# A nanobody against an antibiotic biosynthesis monooxygenase

The site on this antibiotic biosynthesis monooxygenase from Pseudomonadota posed a problem of mixed chemistry. Phenylalanines and a valine lay among acidic and basic side chains, on a surface built from helices, a strand and loops. A binder had to cover the nonpolar groups while leaving the neighboring charges paired or in water.

Target sequence: MIHAHPGRQEDAFQAIQEVVHYVARTKPGFLWSNLAKSTDGKTVVNIEAISGAGKVDEFFSDPVFVEKFRKLDAVSTSEFHTYQVDDLVLPGLPAA

Starting nanobody (VHH): EVQLVESGGGLVQAGGSLRLSCVASGIIDRYRTMAWYRQPPGNERDWVATIIQDLLAYADSVKGRFTVSRDNAKNTLYLQMNSLEPEDTATYYCWDLRTDIWGQGTLVTVSS

Here is the predicted structure of the unmutated complex.
Amino acid sequence: MIHAHPGRQEDAFQAIQEVVHYVARTKPGFLWSNLAKSTDGKTVVNIEAISGAGKVDEFFSDPVFVEKFRKLDAVSTSEFHTYQVDDLVLPGLPAA
Amino acid sequence: EVQLVESGGGLVQAGGSLRLSCVASGIIDRYRTMAWYRQPPGNERDWVATIIQDLLAYADSVKGRFTVSRDNAKNTLYLQMNSLEPEDTATYYCWDLRTDIWGQGTLVTVSS
Repeated sequence: MIHAHPGRQEDAFQAIQEVVHYVARTKPGFLWSNLAKSTDGKTVVNIEAISGAGKVDEFFSDPVFVEKFRKLDAVSTSEFHTYQVDDLVLPGLPAA
Repeated sequence: EVQLVESGGGLVQAGGSLRLSCVASGIIDRYRTMAWYRQPPGNERDWVATIIQDLLAYADSVKGRFTVSRDNAKNTLYLQMNSLEPEDTATYYCWDLRTDIWGQGTLVTVSS
């Protein structure tokens, strides 16, 4: 969850978009991401799916990732949580 | 302006422990991203650990042996280093992501 500074939602979206595209291009185990802007103009959500456990730690060893993350931090406050996927619900498909 | 001062380095035998401190001047909120890096003699600066709010990330080489923590009341970032190995010998730096400011470093020497 990304809480943009007042009036900075688009800047925060573009910053996280750069991070995610870099991760998608360069990091093993990236599966997909869904990036969304809140309709009230205040937040951006990045829901990122990765294979394997614990690979996120390695992102912080990459100075290119860190610099892109710093640009995001300049315009927002980030909450970072790791989730285990327990269910996937699609129209007309069984739960996984 | 943020200034960072590391302390707690020294000479320790392999298997020993040290606790490094990084005292920040100015206001550091609890959500601030901060990190520890180290520069072994004759080598480039390497990432050691990062703290983002309550999320902790560690390099594989230190995972399970080092612990980063923060005391927001004291504006201090800590690195607890256990089971030290000679390969941990380096100058250790504290870093603040927002300002891109580094401390001056504290030397840790691990003898065999």

All structures and binding effects described here were inferred by computation, not observed in experiments. Residues are numbered sequentially along each chain, without an antibody numbering scheme. A script chose the mutations and applied them to the running best, which at first was the starting nanobody.

## CDR3 and its neighboring loops

The variant with tyrosine in place of the binder's Leu97 was predicted to be a much weaker binder than the running best. This CDR3 leucine had rested against the target's Phe69, Arg70 and Asp73, and its backbone had hydrogen-bonded to Arg70. The variant could not be placed reliably on the target, perhaps because a rigid ring suited that helical surface poorly.

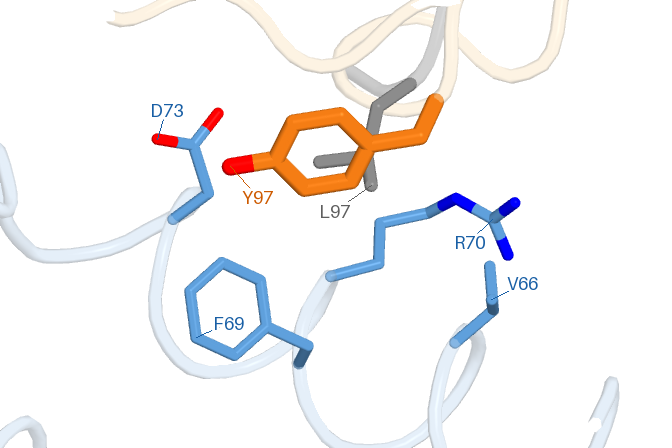
Tyrosine (orange) in place of the binder's Leu97 (gray), with the target's Val66, Phe69, Arg70 and Asp73 (blue). In every panel, a dashed line is a polar contact in that particular model; the text goes by what most predictions agree on, which may be fewer bonds.

With arginine in place of Leu97, the binder was expected to bind far more weakly. No dependable pose emerged. Arginine could in principle have paired with the target's Asp73, but it would also have brought positive charge near Arg70 and given up leucine's branched, nonpolar shape.

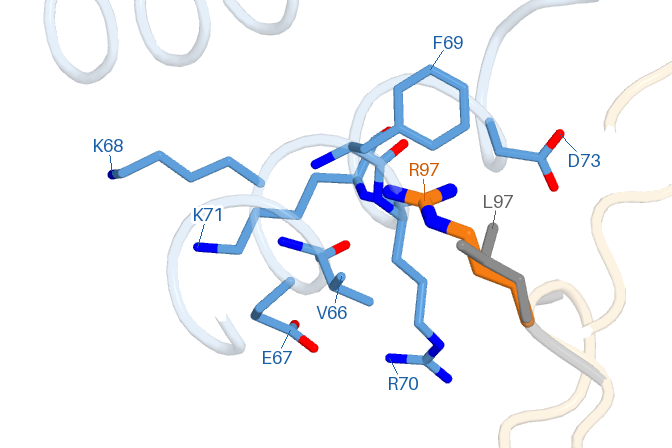
Arginine in place of Leu97, laid onto the earlier design's pose, with target residues including Phe69, Arg70 and Asp73.

Versus the running best, a design with valine in place of Tyr58 and tryptophan in place of Arg98 bound far worse in the model. The binder's Tyr58, in CDR2, had hydrogen-bonded to the target's Asp57 through its backbone, which valine could also supply. Arg98 had formed a salt bridge with the target's Asp73, which tryptophan could not. The new pose was uncertain, and the effects of the mutations could not be separated.

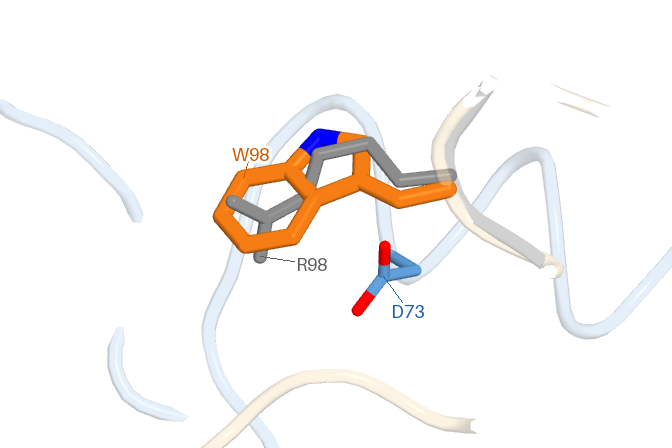
Tryptophan in place of Arg98, laid onto the earlier design's pose, beside the target's Asp73.

Carrying glutamine in place of Arg98, the binder was severely impaired in predicted binding. Its position on the target became unclear. Glutamine is long and polar but neutral, so this lone mutation suggested that the charge pairing with the target's Asp73 mattered.

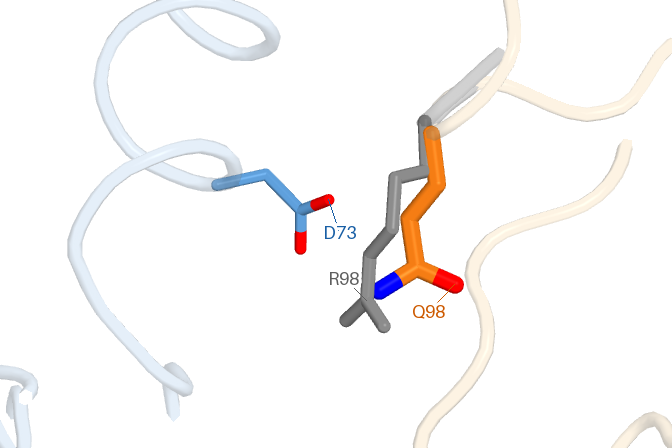
Glutamine in place of Arg98, laid onto the earlier design's pose, near the target's Asp73.

Asparagine in place of Gln53, together with serine in place of Ala57, shifted computed binding unfavorably. In CDR2, Gln53 had lain against the target's Glu79, and Ala57 against its Asp57 and Phe60. The shorter amide may have lacked reach, or the hydroxyl may have sat poorly by the phenyl ring. With no trustworthy pose, neither explanation could be singled out.

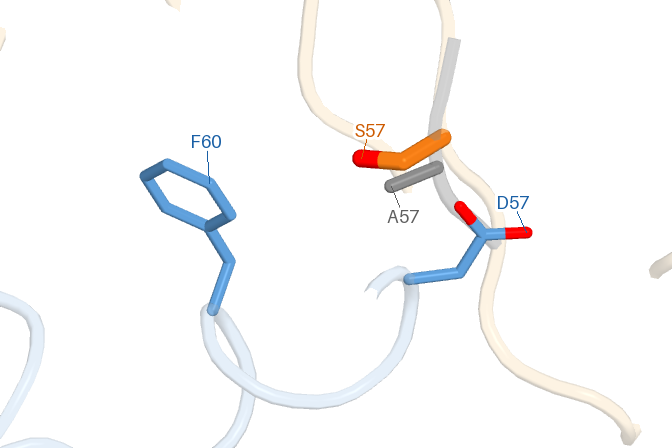
Serine in place of the binder's Ala57, with the target's Asp57 and Phe60.

The design with glycine in place of Leu97 was modelled as a much weaker binder than the running best. The model did not settle on an arrangement. Glycine removed the side chain that had covered the target's Phe69 and probably loosened the loop, so excess bulk could not be the only hazard at this position.

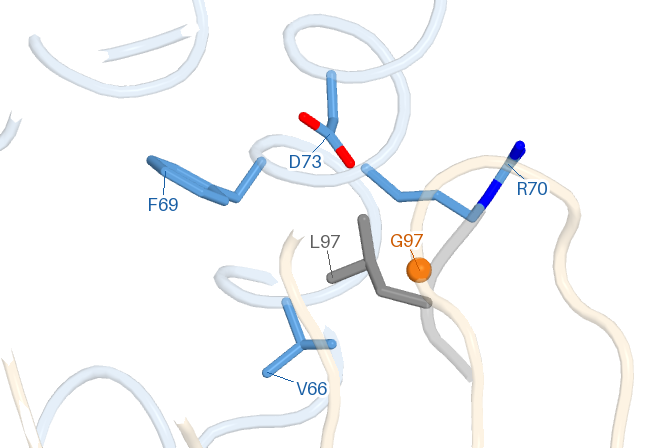
Glycine in place of Leu97, opposite the target's Val66, Phe69, Arg70 and Asp73.

## CDR1 and the nonpolar center

With isoleucine in place of Tyr31, the binder was predicted to bind far more weakly. This CDR1 tyrosine had leaned on Thr77 in the target's strand. The variant had no convincing pose, and the contacts did not explain so large a drop.

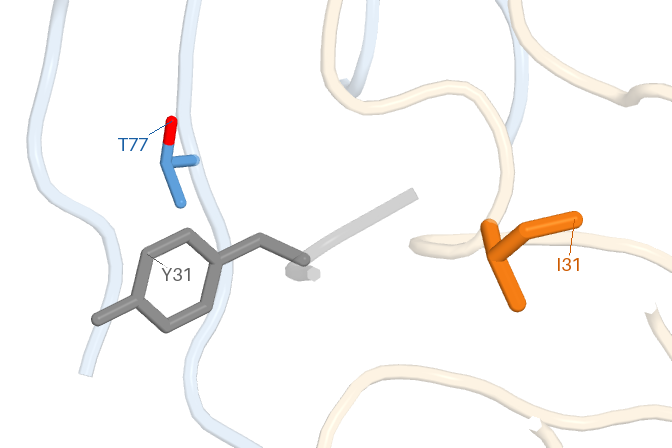
Isoleucine in place of Tyr31, laid onto the earlier design's pose, next to the target's Thr77.

Against the running best, leucine in place of Ile52 with alanine in place of Leu97 was computed to bind far worse. The binder's Ile52 had touched the target's Phe60 and Phe69, and Leu97 had also met Phe69. Reshaping one side chain and shortening the other plausibly disturbed this shared nonpolar patch, although the pose was unresolved and neither mutation was isolated.

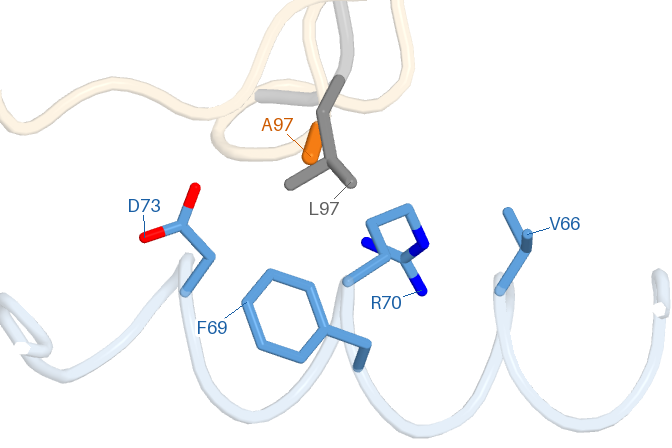
Alanine in place of Leu97, with the target's Val66, Phe69, Arg70 and Asp73.

Carrying glycine in place of Tyr31, the binder was essentially unchanged in predicted binding, and the mutation was not kept. Residue 31 lost its steady contact with the target's Thr77, while elsewhere the binder's Asp60 gained a salt bridge to the target's Lys55. The tyrosine ring thus appeared dispensable. Isoleucine may have fared differently because its branching near the backbone constrained the loop in a way that glycine did not.

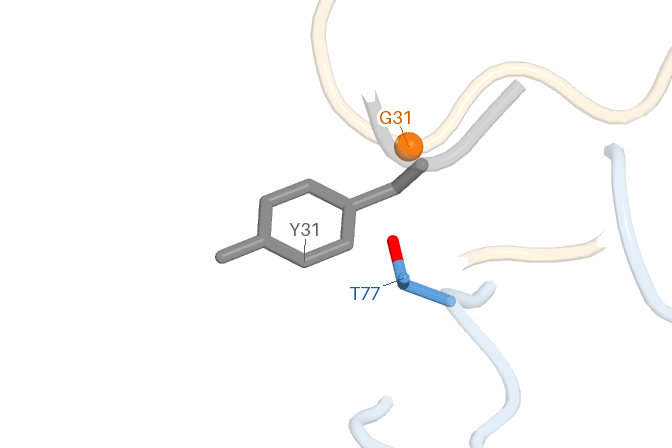
Glycine in place of Tyr31, beside the target's Thr77.

## CDR2 and the flanking contacts

Tyrosine in place of Leu55 shifted modelled binding strongly in the favorable direction, and this design became the running best. The CDR2 leucine had packed against the target's Phe80. Tyrosine kept that contact and added a hydrogen bond to the target's Asp57, so its combination of ring and hydroxyl seemed to suit a spot between a nonpolar group and an acid.

Other contacts appeared as well. The binder's Gln53 hydrogen-bonded to the backbone of the target's Ser78, and the binder's Asp60 formed a salt bridge with the target's Lys55 and lay against its Glu58.

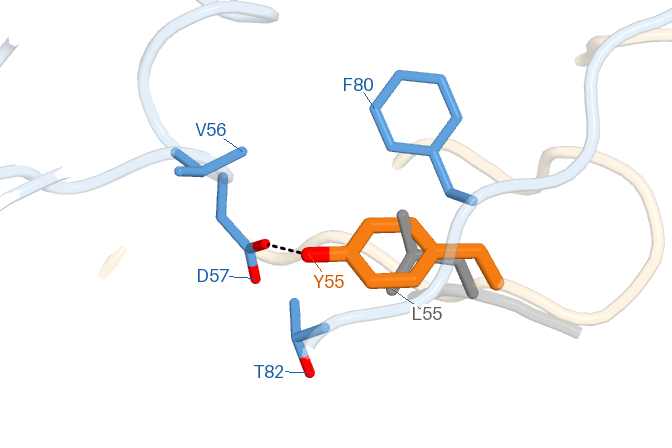
Tyrosine in place of the binder's Leu55, with the target's Val56, Asp57, Phe80 and Thr82.

The variant with arginine in place of Ile52 and serine in place of Ala57 was predicted to be a far weaker binder than the new running best. Ile52 had by then been touching the target's Phe60, Phe69 and Phe80, while Ala57 lay on its Asp57 and Phe60. No reliable pose was found. Burying a charge among aromatic rings was a likely cost, but the serine may have contributed too.

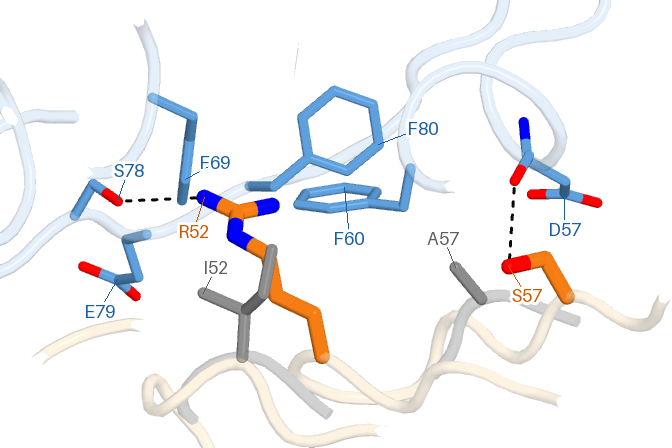
Arginine in place of Ile52 and serine in place of Ala57, with target residues including Asp57, Phe60, Phe69 and Phe80.

With tyrosine in place of Leu97, now alongside Tyr55, the binder was expected to bind much more weakly. Leucine's contacts with the target's Phe69, Arg70 and Asp73 gave way to an undefined pose. The gain in CDR2 apparently could not offset this change in CDR3.

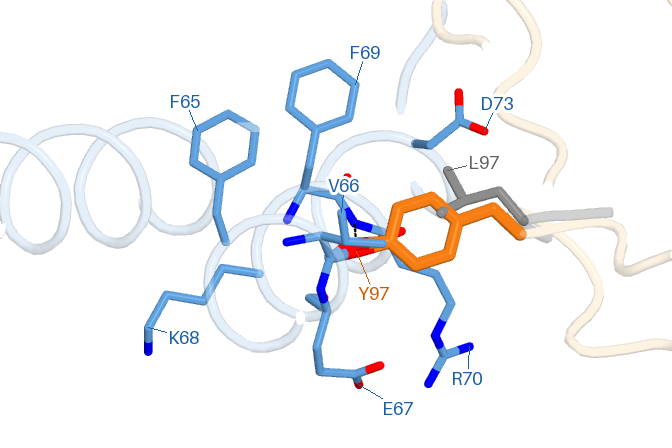
Tyrosine in place of Leu97, with target residues including Val66, Phe69, Arg70 and Asp73.

Versus the running best, arginine in place of both Tyr31 and Thr99 bound worse in the model. Arg31 still rested on the target's Thr77, whereas Arg99 made no lasting contact where threonine had grazed the target's Arg70. The binder's Arg98 lost a backbone hydrogen bond to Arg70, but gained packing on Asp73 and a hydrogen bond to its backbone. The binder's Trp95 also came against Arg70. These exchanges did not clearly account for the decline.

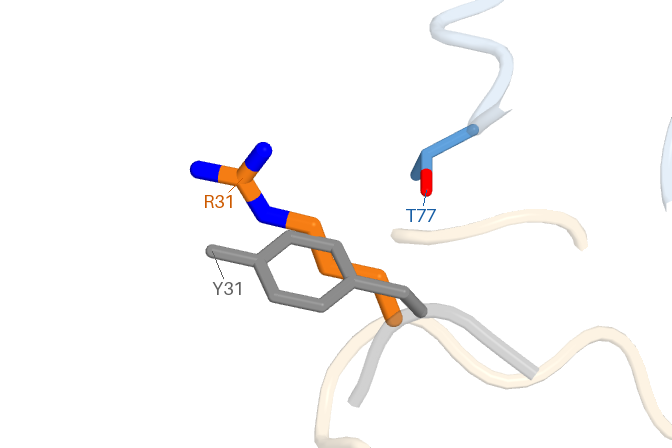
Arginine in place of Tyr31, near the target's Thr77.

Carrying leucine in place of Tyr58 and arginine in place of Ala59, the binder was improved in predicted binding. Both mutations joined Tyr55 in the running best. Leu58 kept the backbone hydrogen bond to the target's Asp57, and Arg59, like alanine, only brushed the target's Glu58. Added positive charge near these acids may have helped, but the contacts showed no clear cause, and neither mutation could be credited alone.

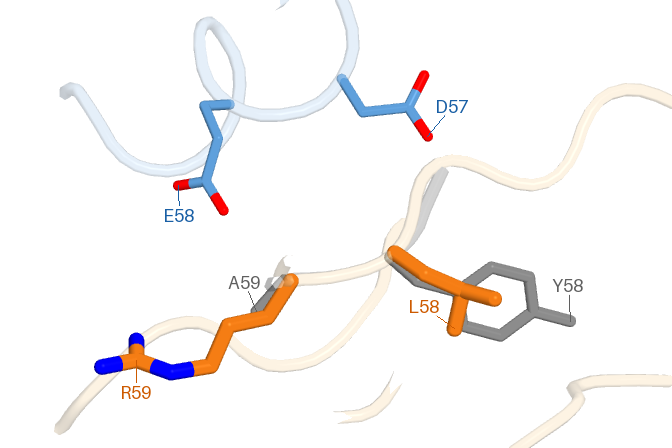
Leucine in place of Tyr58 and arginine in place of Ala59, with the target's Asp57 and Glu58.

## The target's strand and the helix around Phe69

Leucine in place of Gln53 and isoleucine in place of Arg98, when introduced into the running best, shifted computed binding sharply for the worse. Gln53 had hydrogen-bonded to the backbone of the target's Ser78 and packed on Glu79, while Arg98 had paired with Asp73. Hydrocarbon side chains could supply neither polar interaction. The pose was uncertain, and the loss could not be divided between the mutations.

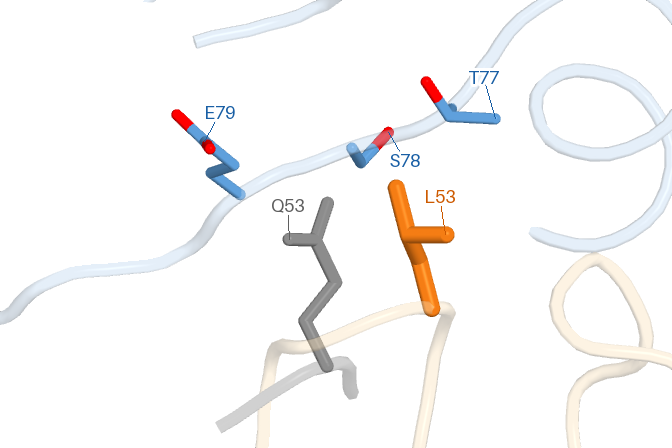
Leucine in place of Gln53, with the target's Thr77, Ser78 and Glu79.

Tyrosine in place of Leu97, on the background that now included Leu58 and Arg59, gave a far weaker predicted binder than the running best. Leucine had still been seated on the target's Phe69, Arg70 and Asp73, and the variant again lacked a credible pose. The repetition pointed to a local requirement, independent of the CDR2 changes.

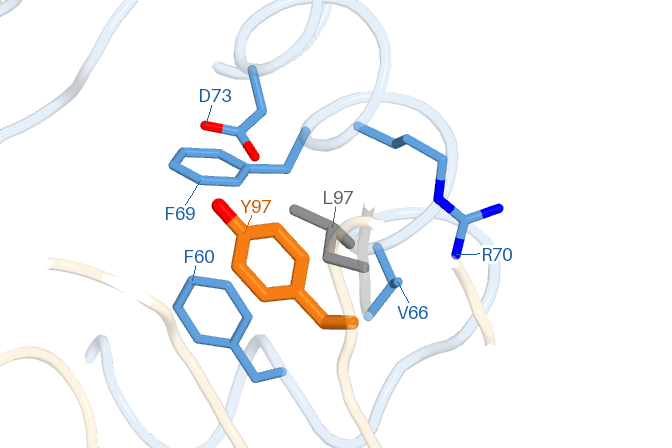
Tyrosine in place of Leu97, shown with the target's Phe60, Val66, Phe69, Arg70 and Asp73.

With arginine in place of Leu97 on the same background, the binder was modelled to bind much more weakly. It could not be positioned with confidence. The chance of another charge pair with the target's Asp73 apparently did not make up for leucine's fit against Phe69 and Arg70.

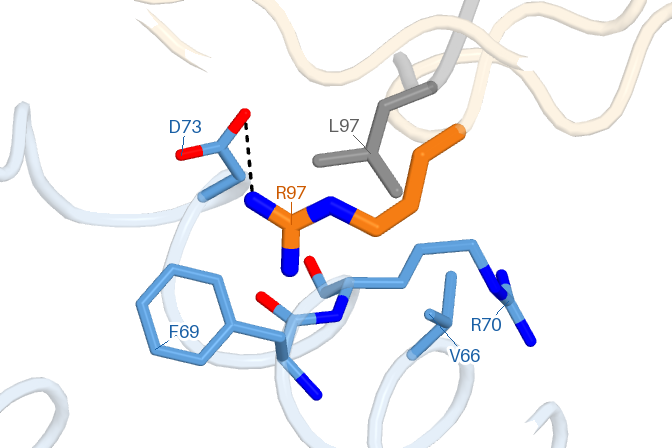
Arginine in place of Leu97, facing the target's Val66, Phe69, Arg70 and Asp73.

Compared with the running best, phenylalanine in place of Leu97 was predicted to bind far worse. Its pose, too, was unresolved. Since phenylalanine is nonpolar and lacks tyrosine's hydroxyl, hydrophobicity alone seemed insufficient. Taken together, the variants at this position suggested that the target's helix selected for leucine's size and shape.

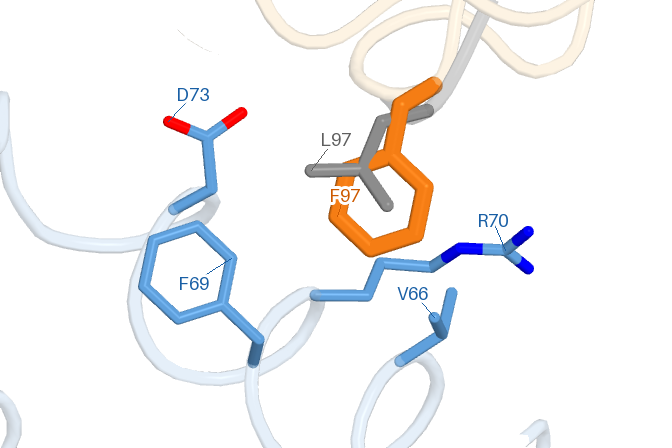
Phenylalanine in place of Leu97, with the target's Val66, Phe69, Arg70 and Asp73.

Carrying arginine in place of Thr33 and aspartate in place of Leu58, the binder was greatly impaired in computed binding. Thr33, in CDR1, had only skimmed the target's Phe69 and Asp73. Arg33 packed on Phe69, formed a salt bridge with Asp73 and hydrogen-bonded to the side chain and backbone of Ser78, while the binder's Trp95 gained contact with Arg70.

The binder's Asp58, however, lost the backbone hydrogen bond to the target's Asp57 and put a like charge beside it. The framework's Asp60 and Lys63 also stopped packing on the target's Glu58 and Asp57, respectively. Repulsion may have outweighed the new contacts, though a cost from burying Arg33 could not be excluded.

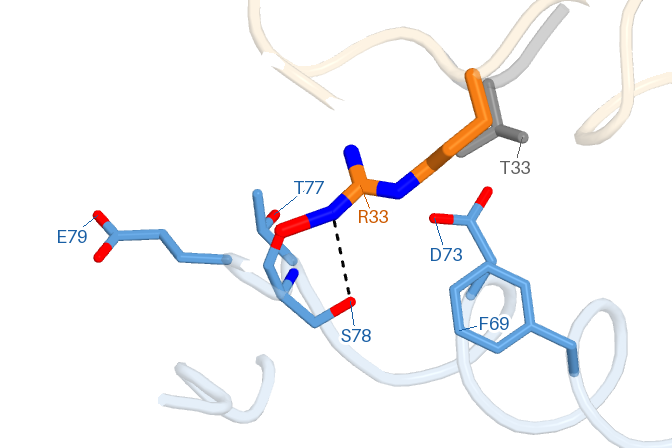
Arginine in place of Thr33, with the target's Phe69, Asp73, Thr77, Ser78 and Glu79.

## The whole interface

The best design overall carried tyrosine in place of Leu55, leucine in place of Tyr58 and arginine in place of Ala59. It was predicted to bind far better than the starting nanobody, with moderate confidence in the modelled interface.

Final sequence: EVQLVESGGGLVQAGGSLRLSCVASGIIDRYRTMAWYRQPPGNERDWVATIIQDYLALRDSVKGRFTVSRDNAKNTLYLQMNSLEPEDTATYYCWDLRTDIWGQGTLVTVSS

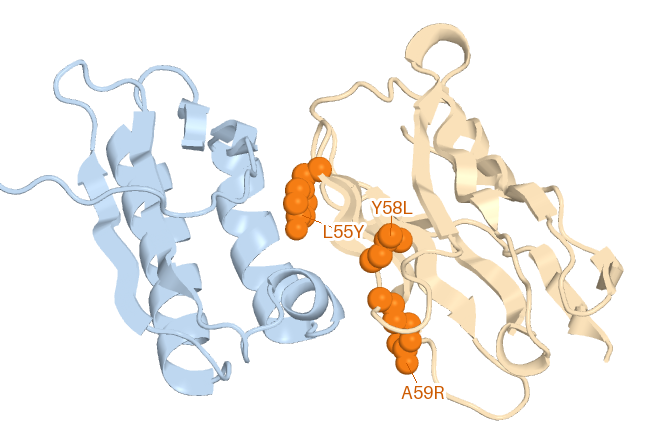
The final complex, with the target in pale blue, the binder in pale orange and side chains that differ from the start as orange spheres.

The predictions favored a closely fitted nonpolar center with matching polar groups around it. The binder's Trp47, Thr50, Ile52 and Ala57 covered the target's Phe60, and Trp95 covered its Val66, although their individual contributions were not tested. On the helix, the models preferred leucine at binder position 97 against the target's Phe69, and a positive charge at 98 for its Asp73.

In CDR2, they favored tyrosine at 55, spanning the target's Phe80 and Asp57, and the best design kept Gln53 to reach the target's strand. Leu58 and Arg59 were favored as a pair, with the backbone of 58 bonded to the target's Asp57. The framework's Asp60 and Lys63 supplied countercharges for the target's Lys55 and Asp57.

The predictions argued most directly against aromatic, charged or very small residues at binder position 97, loss of charge at 98, and isoleucine at 31, where glycine was tolerated. On the less certain evidence of paired mutations, they also disfavored a charge at 52, serine at 57 and an acid at 58 facing the target's Asp57.